# Fitting a minibinder to bacterial ferritin

The target is a bacterial ferritin, a protein that stores iron. The site is a largely nonpolar surface formed by two helices and the short loop between them, near the end of the chain.

The ferritin sequence: MNKKIQKAINDQIQAEFESAHAYLAMSLLCNDKSLPGCAHWLKSQWQEETGHALKLVEHVHSRGGSVTLKNITVEQPKWTNVEGLFKTVLRHEQAITISINKLYELALAEKDYPLQILLQWFINEQVEEEGSVQAILDRIALAGEAGASLLFLDRQLGERA

The starting minibinder, 91 residues long: GVEELEKAAKETLEAGQKLRKLVLENIGEDAFKGVNDKFAYDLLKFNIDELSDIVNGDGSEFKDYPKEVKNTMASFKRTIPYVKPHLEKNQ

A model of the two together, with the target as the first chain:
């Protein structure tokens, strides 16, 4: 694994952990807002993004490379309403999609075939991640931000496996 | 006021019950398979049941929780474009 690729994967690992911690911070905020379903959904998203970071770690190790964890910044969420929170989730997923696509372009340029195969999985995962968040935003628009209809939506989000 | 909100809730409930009956009689509930269409129909059913509980209760929600009653009616109305076209396709 060349030095340019190893550096870029380590940067992506940092980005995945930063997104994971942003989602955990959002989960804790939803709990404070008495939205336990949203909190559960975001905790599950934190677990998935942590898994994405570890998947990159395992790839580097399988090829004899080294991982050095960098400092991470935990973005503290800004509360406006449930729609605003999930728009922030979509922005985070879109930023990850951009960084994964850039890493894939580097893997093509460096002829790193094993990394290209791994990143095809990540590219497909990001399509699903963005689509899932957009579907949640559509449901928020239907339910509205008050009363039993919001709690109905929250309950459905809490059913995430 | 409270009287106008109560009247609007009763009218919305009646419209919702008619729409739900048309769905059951003409297309069945399994017609709603897309993610948004299924959620919209489930939310429509939830809002109708909630309005039924409010209208058939002691009336306290109209005074104590008018914002929540208004959103329940508005949420029901927002689901209609996801449900009604299915009835039109089967005419």
């Amino acid at each position: 694994m060349n030095k340019k690729i190893q550096k870029a994967i380590n940067d992506q690992i940092q980005a995945e952990f930063e997104s994971a911690h942003a989602y955990l911070a959002m989960s804790l905020l939803c709990n404070d807002k008495s939205l336990p379903g949203c909190a559960h959904w975001l905790k599950s998203q934190w677990q998935e993004e942590t898994g994405h970071a570890l998947k990159l770690v395992e790839h580097v190790h399988s090829r004899g490379g080294s991982v050095t964890l960098k400092n991470i910044t935990v973005e503290q969420p800004k509360w406006t309403n449930v729609e605003g929170l999930f728009k922030t989730v979509l922005r985070h997923e879109q930023a990850i999609t951009i960084s994964i696509n850039k890493l894939y372009e580097l893997a093509l340029a460096e002829k790193d075939y094993p990394l290209q195969i791994l990143l095809q999985w990540f590219i497909n995962e990001q399509v699903e991640e963005e689509g899932s968040v957009q579907a949640i935003l559509d449901r928020i628009a239907l339910a509205g931000e008050a009363g039993a209809s919001l709690l109905f939506l929250d309950r459905q989000l809490g059913e995430r496996a | 006021g409270v009287e106008e909100l109560e009247k609007a809730a009763k009218e919305t409930l009646e419209a919702g019950q008619k729409l739900r009956k048309l769905v059951l009689e003409n297309i069945g509930e399994d017609a709603f398979k897309g993610v948004n269409d299924k959620f919209a129909y489930d939310l429509l059913k939830f809002n109708i049941d909630e309005l039924s509980d409010i209208v058939n209760g002691d009336g306290s929600e109209f005074k104590d929780y008018p914002k929540e009653v208004k959103n329940t009616m508005a949420s029901f109305k927002r689901t209609i474009p996801y449900v009604k076209p299915h009835l039109e396709k089967n005419q």

The binder's helices 2 and 4 face a stretch of ferritin running from Ala135 to Gln156. Each trial makes one or more mutations in the template, the best binder so far, and is judged against it. All structures here are models, so every effect on binding is a prediction rather than a measurement.

## Helix 2 and the ferritin surface

What happens when helix 2 takes V35N, N36Q, A40P and L43Y together? The variant is predicted to bind much more weakly, and it cannot be placed reliably on ferritin. In the template, binder Asn36 hydrogen-bonds to ferritin's Asp138, and Leu43 rests against the target's Leu142, Ala143 and Phe152, while Val35 and Ala40 only graze the site. Proline tends to break helices, making A40P a suspect, but any of the four could contribute.

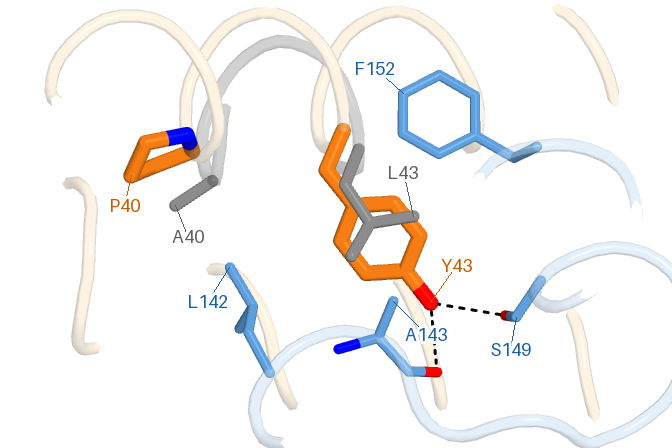
L43Y and A40P near ferritin's Leu142, Ala143, Ser149 and Phe152, with old side chains in gray, new ones in orange and target residues in blue. Each close-up shows one of several predicted models, with close polar atoms joined by dashes; the discussion ignores those that don't recur across predictions.

How do N47Q in helix 2 and T72A in helix 4 fare? The calculation strongly disfavors them. Binder Asn47 hydrogen-bonds to ferritin's Ser149, which the longer glutamine merely brushes, and Ala72 gives up threonine's faint contact with that serine. Elsewhere, binder Phe39 trades the target's Leu142 for Ala143, while Glu50 and Glu68 lose their packing against its Ala148 and Gly147. The pair seems to loosen the fit around the loop.

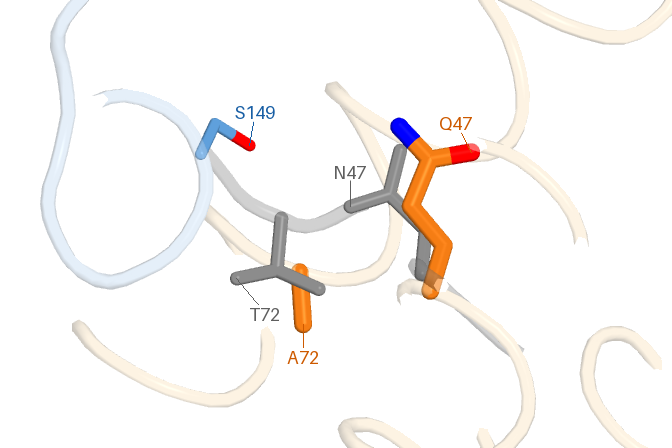
N47Q and T72A beside ferritin's Ser149.

## Along helix 4

What does H86F, near the binder's C-terminus, do? Its predicted effect is strongly negative, and the model finds no dependable binding arrangement. Binder His86 makes no lasting contact with ferritin, so the contacts do not explain this.

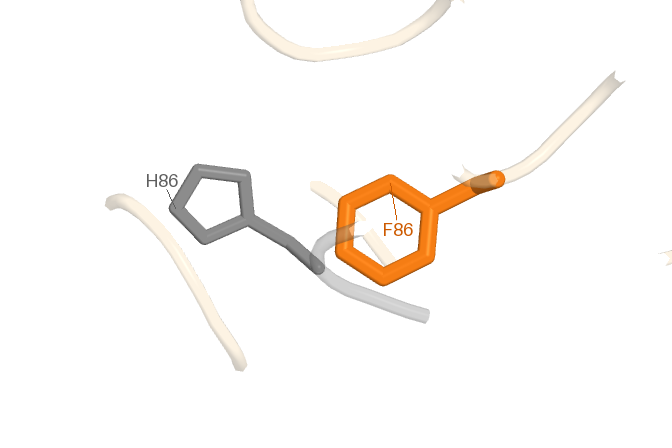
H86F laid onto the template's pose, with no target residue close enough to show.

How about P81A, in the same helix? This variant is expected to be a much weaker binder, with its position on ferritin uncertain. Binder Pro81 also stays clear of the target. Alanine usually suits a helix better, but the proline may shape this one in a useful way.

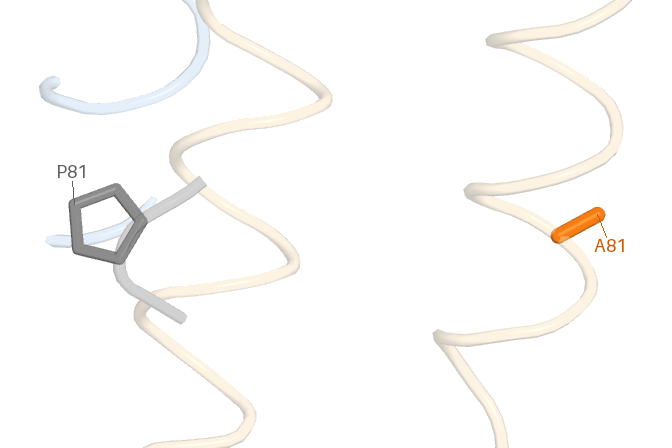
P81A laid onto the template's pose, with no ferritin residue in range.

What comes of pairing K67E with T79V? Binding is predicted to be far weaker, and no trustworthy complex emerges. In the template, binder Lys67 just reaches ferritin's Ala146, and Thr79 just reaches its Leu142. One mutation reverses a charge and the other replaces a hydroxyl with a methyl, and this trial cannot separate them.

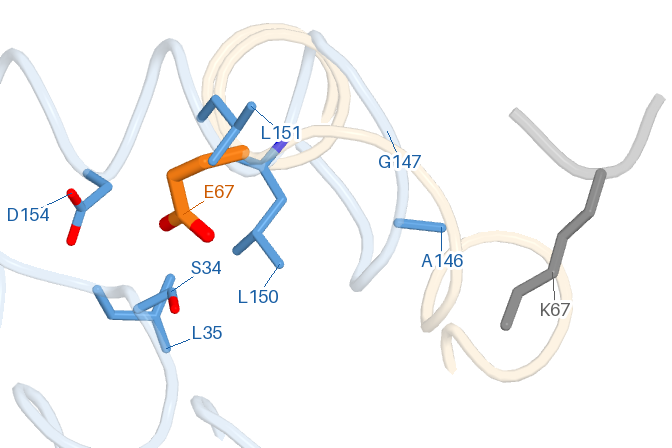
K67E laid onto the template's pose, near ferritin's Ser34, Leu35, Ala146, Gly147 and Asp154.

And T79V by itself? It is strongly disfavored by the calculation, again without a reliable placement. On this template, then, the valine is enough to cause a large predicted loss, which leaves K67E's own effect unknown. Threonine's slight contact with ferritin's Leu142 offers no clear explanation.

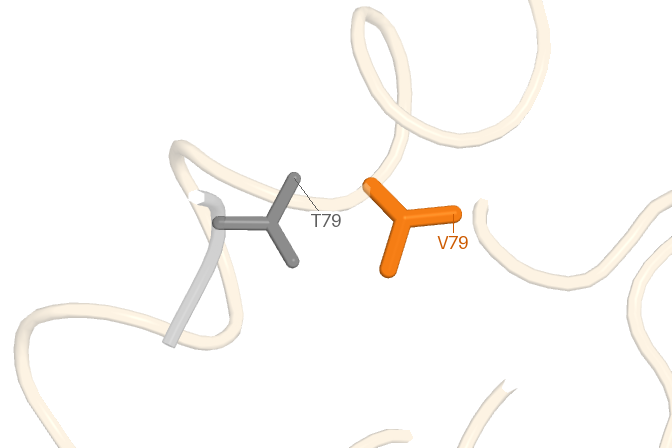
T79V laid onto the template's pose, with no target residue near enough to draw.

## The middle of helix 2

What follows from L43P and F46L? The predicted effect is large and negative, and the model cannot settle on a pose. Binder Leu43 and Phe46 both lean on ferritin's Phe152, with Phe46 also covering its Ala148. Proline probably distorts the helix, and leucine offers less surface than an aromatic ring, so either could undermine this patch.

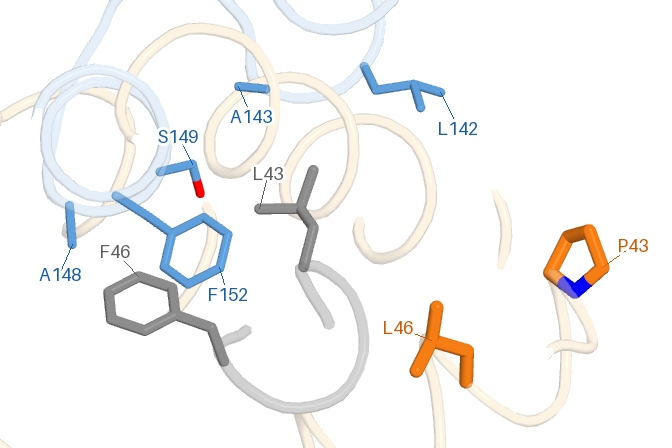
L43P and F46L laid onto the template's pose, by ferritin's Leu142, Ala143, Ala148, Ser149 and Phe152.

What about N36L with L43F? This pair is predicted to bind more tightly, and both mutations enter the template. Binder Leu36 replaces the hydrogen bond to ferritin's Asp138 with packing against Asp138 and Arg139. Phe43 keeps the target's Ala143 and Phe152, leaves Leu142 and reaches Ser149. Binder Phe39 also gains contact with ferritin's Ala143, and Arg78 bonds to that residue's backbone.

The binder meanwhile loses the Asn47 bond to ferritin's Ser149 and the packing by Glu50 and Glu68. Broader nonpolar coverage may outweigh those losses, though neither mutation can take the credit alone.

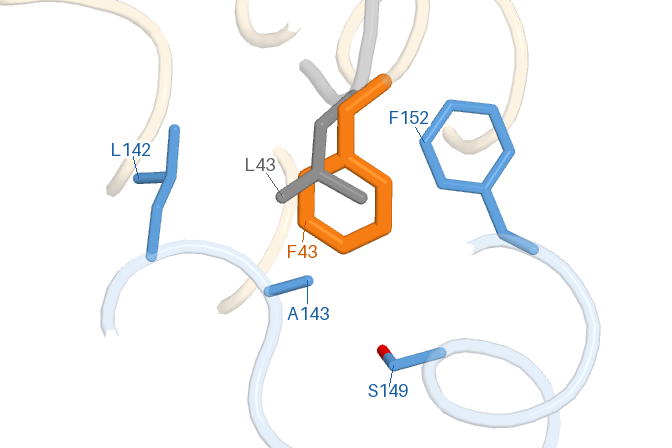
L43F among ferritin's Leu142, Ala143, Ser149 and Phe152.

## The edges of the interface

Does K84Q in helix 4 make a difference? The predicted effect is about neutral, so the template stays. Neither lysine nor glutamine keeps up a contact with ferritin, which fits the small consequence of removing this charge.

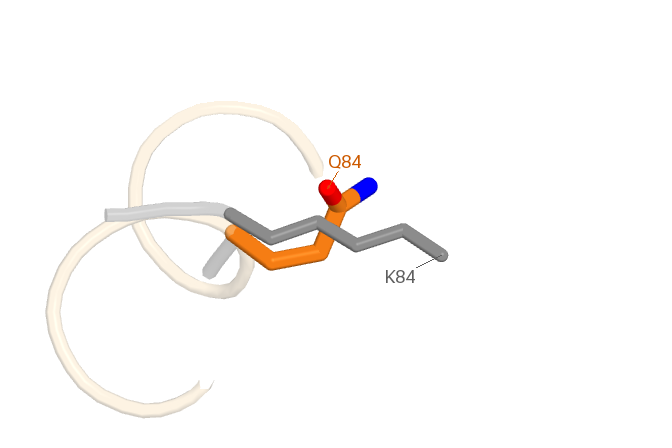
K84Q, with no ferritin residue close enough to appear.

How does the set D30E, L36N, K77S and P85S do? It is favored by the calculation, and all four are carried forward. Back at binder position 36, asparagine now hydrogen-bonds to ferritin's Arg139 and the backbone of Ala135, and nestles against both. An amide can make bonds at this polar rim that leucine cannot. Binder Arg78 also gains packing against the target's Leu142. Loop position 30 and helix 4 positions 77 and 85 stay off the target, but indirect effects from them cannot be excluded.

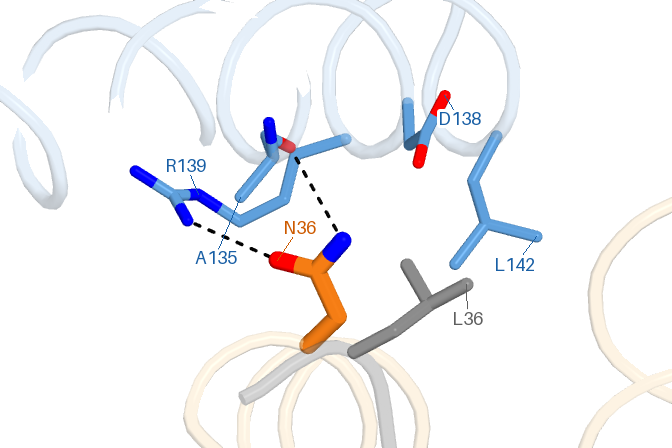
L36N next to ferritin's Ala135, Asp138, Arg139 and Leu142.

## Around ferritin's Phe152 and Leu142

What if two helix 2 rings gain hydroxyls, through F43Y and F46Y? The result is expected to be a much weaker binder. Tyr43 keeps the old packing and adds hydrogen bonds to ferritin's Ser149 and the backbone of Ala143. However, Tyr46 loses the target's Ala148, retaining only Phe152, and binder Ser75 loses the bond it makes to Ser149 in this template. The hydroxyls may crowd the site or be costly to bury, so new hydrogen bonds need not mean a better fit.

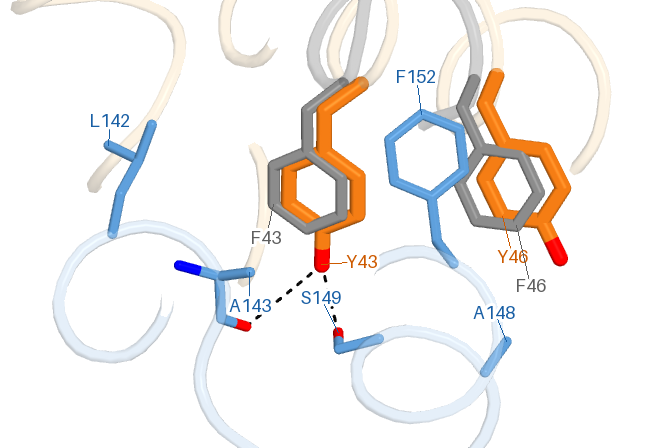
F43Y and F46Y facing ferritin's Leu142, Ala143, Ala148, Ser149 and Phe152.

What does T79V do in helix 4 of the current template? Here the predicted effect is positive, and the mutation is kept. Where threonine only skims ferritin's Leu142, valine sits against it, a natural pairing of nonpolar side chains. The same mutation is strongly disfavored in the starting design, so its value depends on context. Perhaps the intervening mutations seat helix 4 differently.

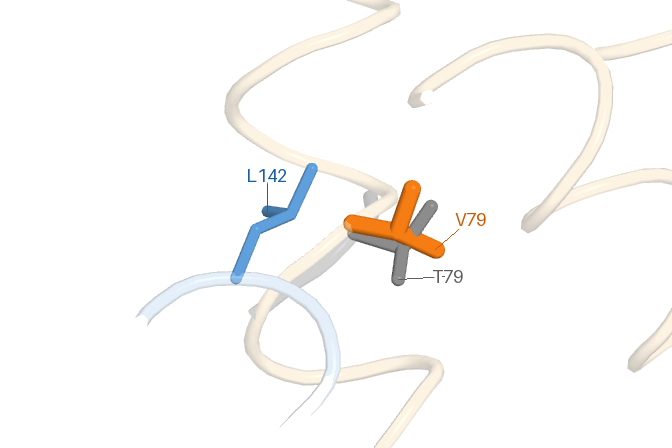
T79V beside ferritin's Leu142.

How does D42F in helix 2 turn out? It is predicted to bind far more weakly. Binder Asp42 lightly touches ferritin's Phe152, but the new ring forms no stable contact with the target. The binder shifts, and its Asn36 loses packing against ferritin's Ala135. A bulky nonpolar group seems poorly suited to this edge position.

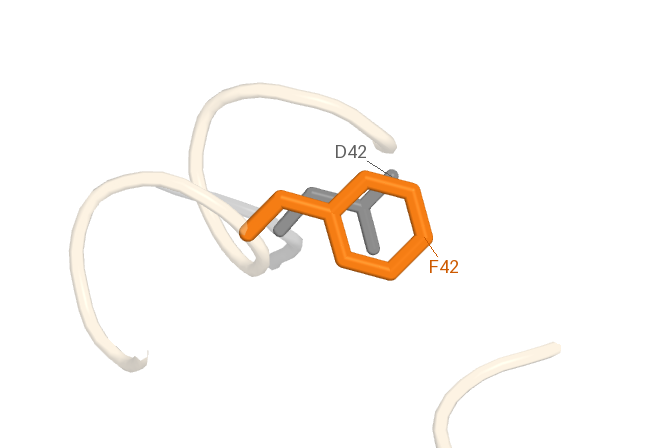
D42F with the old binder laid onto the new pose, and no target residue in range.

What happens with F39N, D42E, F46I and E50W, all in helix 2? The calculation heavily disfavors them and yields no credible placement. In the template, binder Phe39 spans ferritin's Arg139, Leu142, Ala143, Phe152, Leu153 and Gln156, and Phe46 covers its Ala148 and Phe152. Asp42 and Glu50 make only glancing contacts. Losing both rings is the likeliest cause, although the bulky tryptophan could add to it.

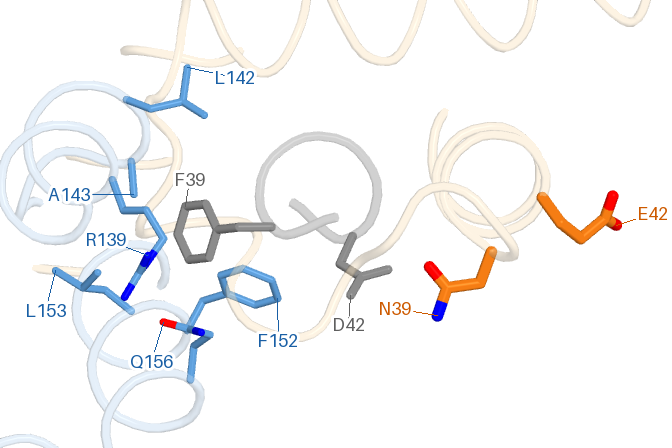
F39N and D42E laid onto the template's pose, near ferritin's Arg139, Leu142, Ala143, Phe152, Leu153 and Gln156.

And D42E alone? Predicted binding is essentially unchanged, and the template keeps aspartate. Glutamate preserves both the charge and the faint contact with ferritin's Phe152, suggesting that the previous trial's loss owes more to its other mutations.

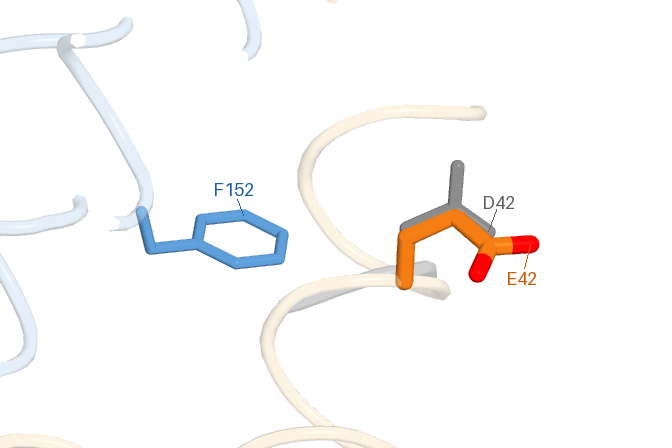
D42E near ferritin's Phe152.

## Helix 4 at the ferritin loop

What do N71S and S75K bring? The pair is expected to make a far weaker binder. Binder Asn71 lies against ferritin's Ala146, which the shorter serine hardly reaches. Lys75 keeps serine's hydrogen bond to the target's Ser149, but brings a long, charged side chain. Lost packing, crowding or both could be responsible.

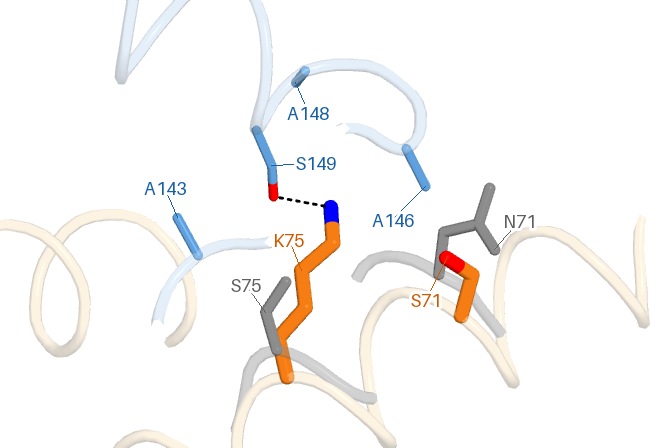
N71S and S75K by ferritin's Ala143, Ala146, Ala148 and Ser149.

## The whole interface

The best design carries D30E, L43F, K77S, T79V and P85S, with Asn36 restored. It is predicted to bind much more tightly than the starting design, and its interface is modeled with confidence.

Its sequence: GVEELEKAAKETLEAGQKLRKLVLENIGEEAFKGVNDKFAYDFLKFNIDELSDIVNGDGSEFKDYPKEVKNTMASFSRVIPYVKSHLEKNQ

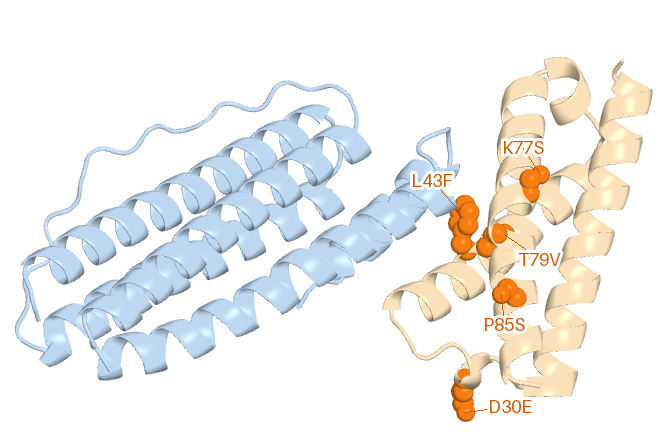
The final complex, with ferritin in pale blue, the binder in pale orange and side chains that differ from the start as orange spheres.

The predictions favor a binder with phenylalanines at 39, 43 and 46, gathered around ferritin's Phe152 and covering its Leu142, Ala143 and Ala148. At the polar rim, they favor a design with Asn36 bonding to the target's Arg139 and Ala135 backbone.

On helix 4, binder Arg78 bonds to the backbone of ferritin's Leu142 and Ala143, and joins Tyr82 and Val79 around Leu142, though valine is favored only in the later template. Compact polar side chains complete the fit, with binder Asn71 against the target's Ala146 and Ser75 bonded to its Ser149. Binder position 42 accepts either acidic residue.

The calculations disfavor variants with prolines in helix 2, smaller side chains in place of its rings, paired tyrosines at 43 and 46, phenylalanine at 42, or Ser71 together with Lys75. In the starting design they also disfavor N47Q with T72A, as well as P81A and H86F, so even positions away from ferritin call for care.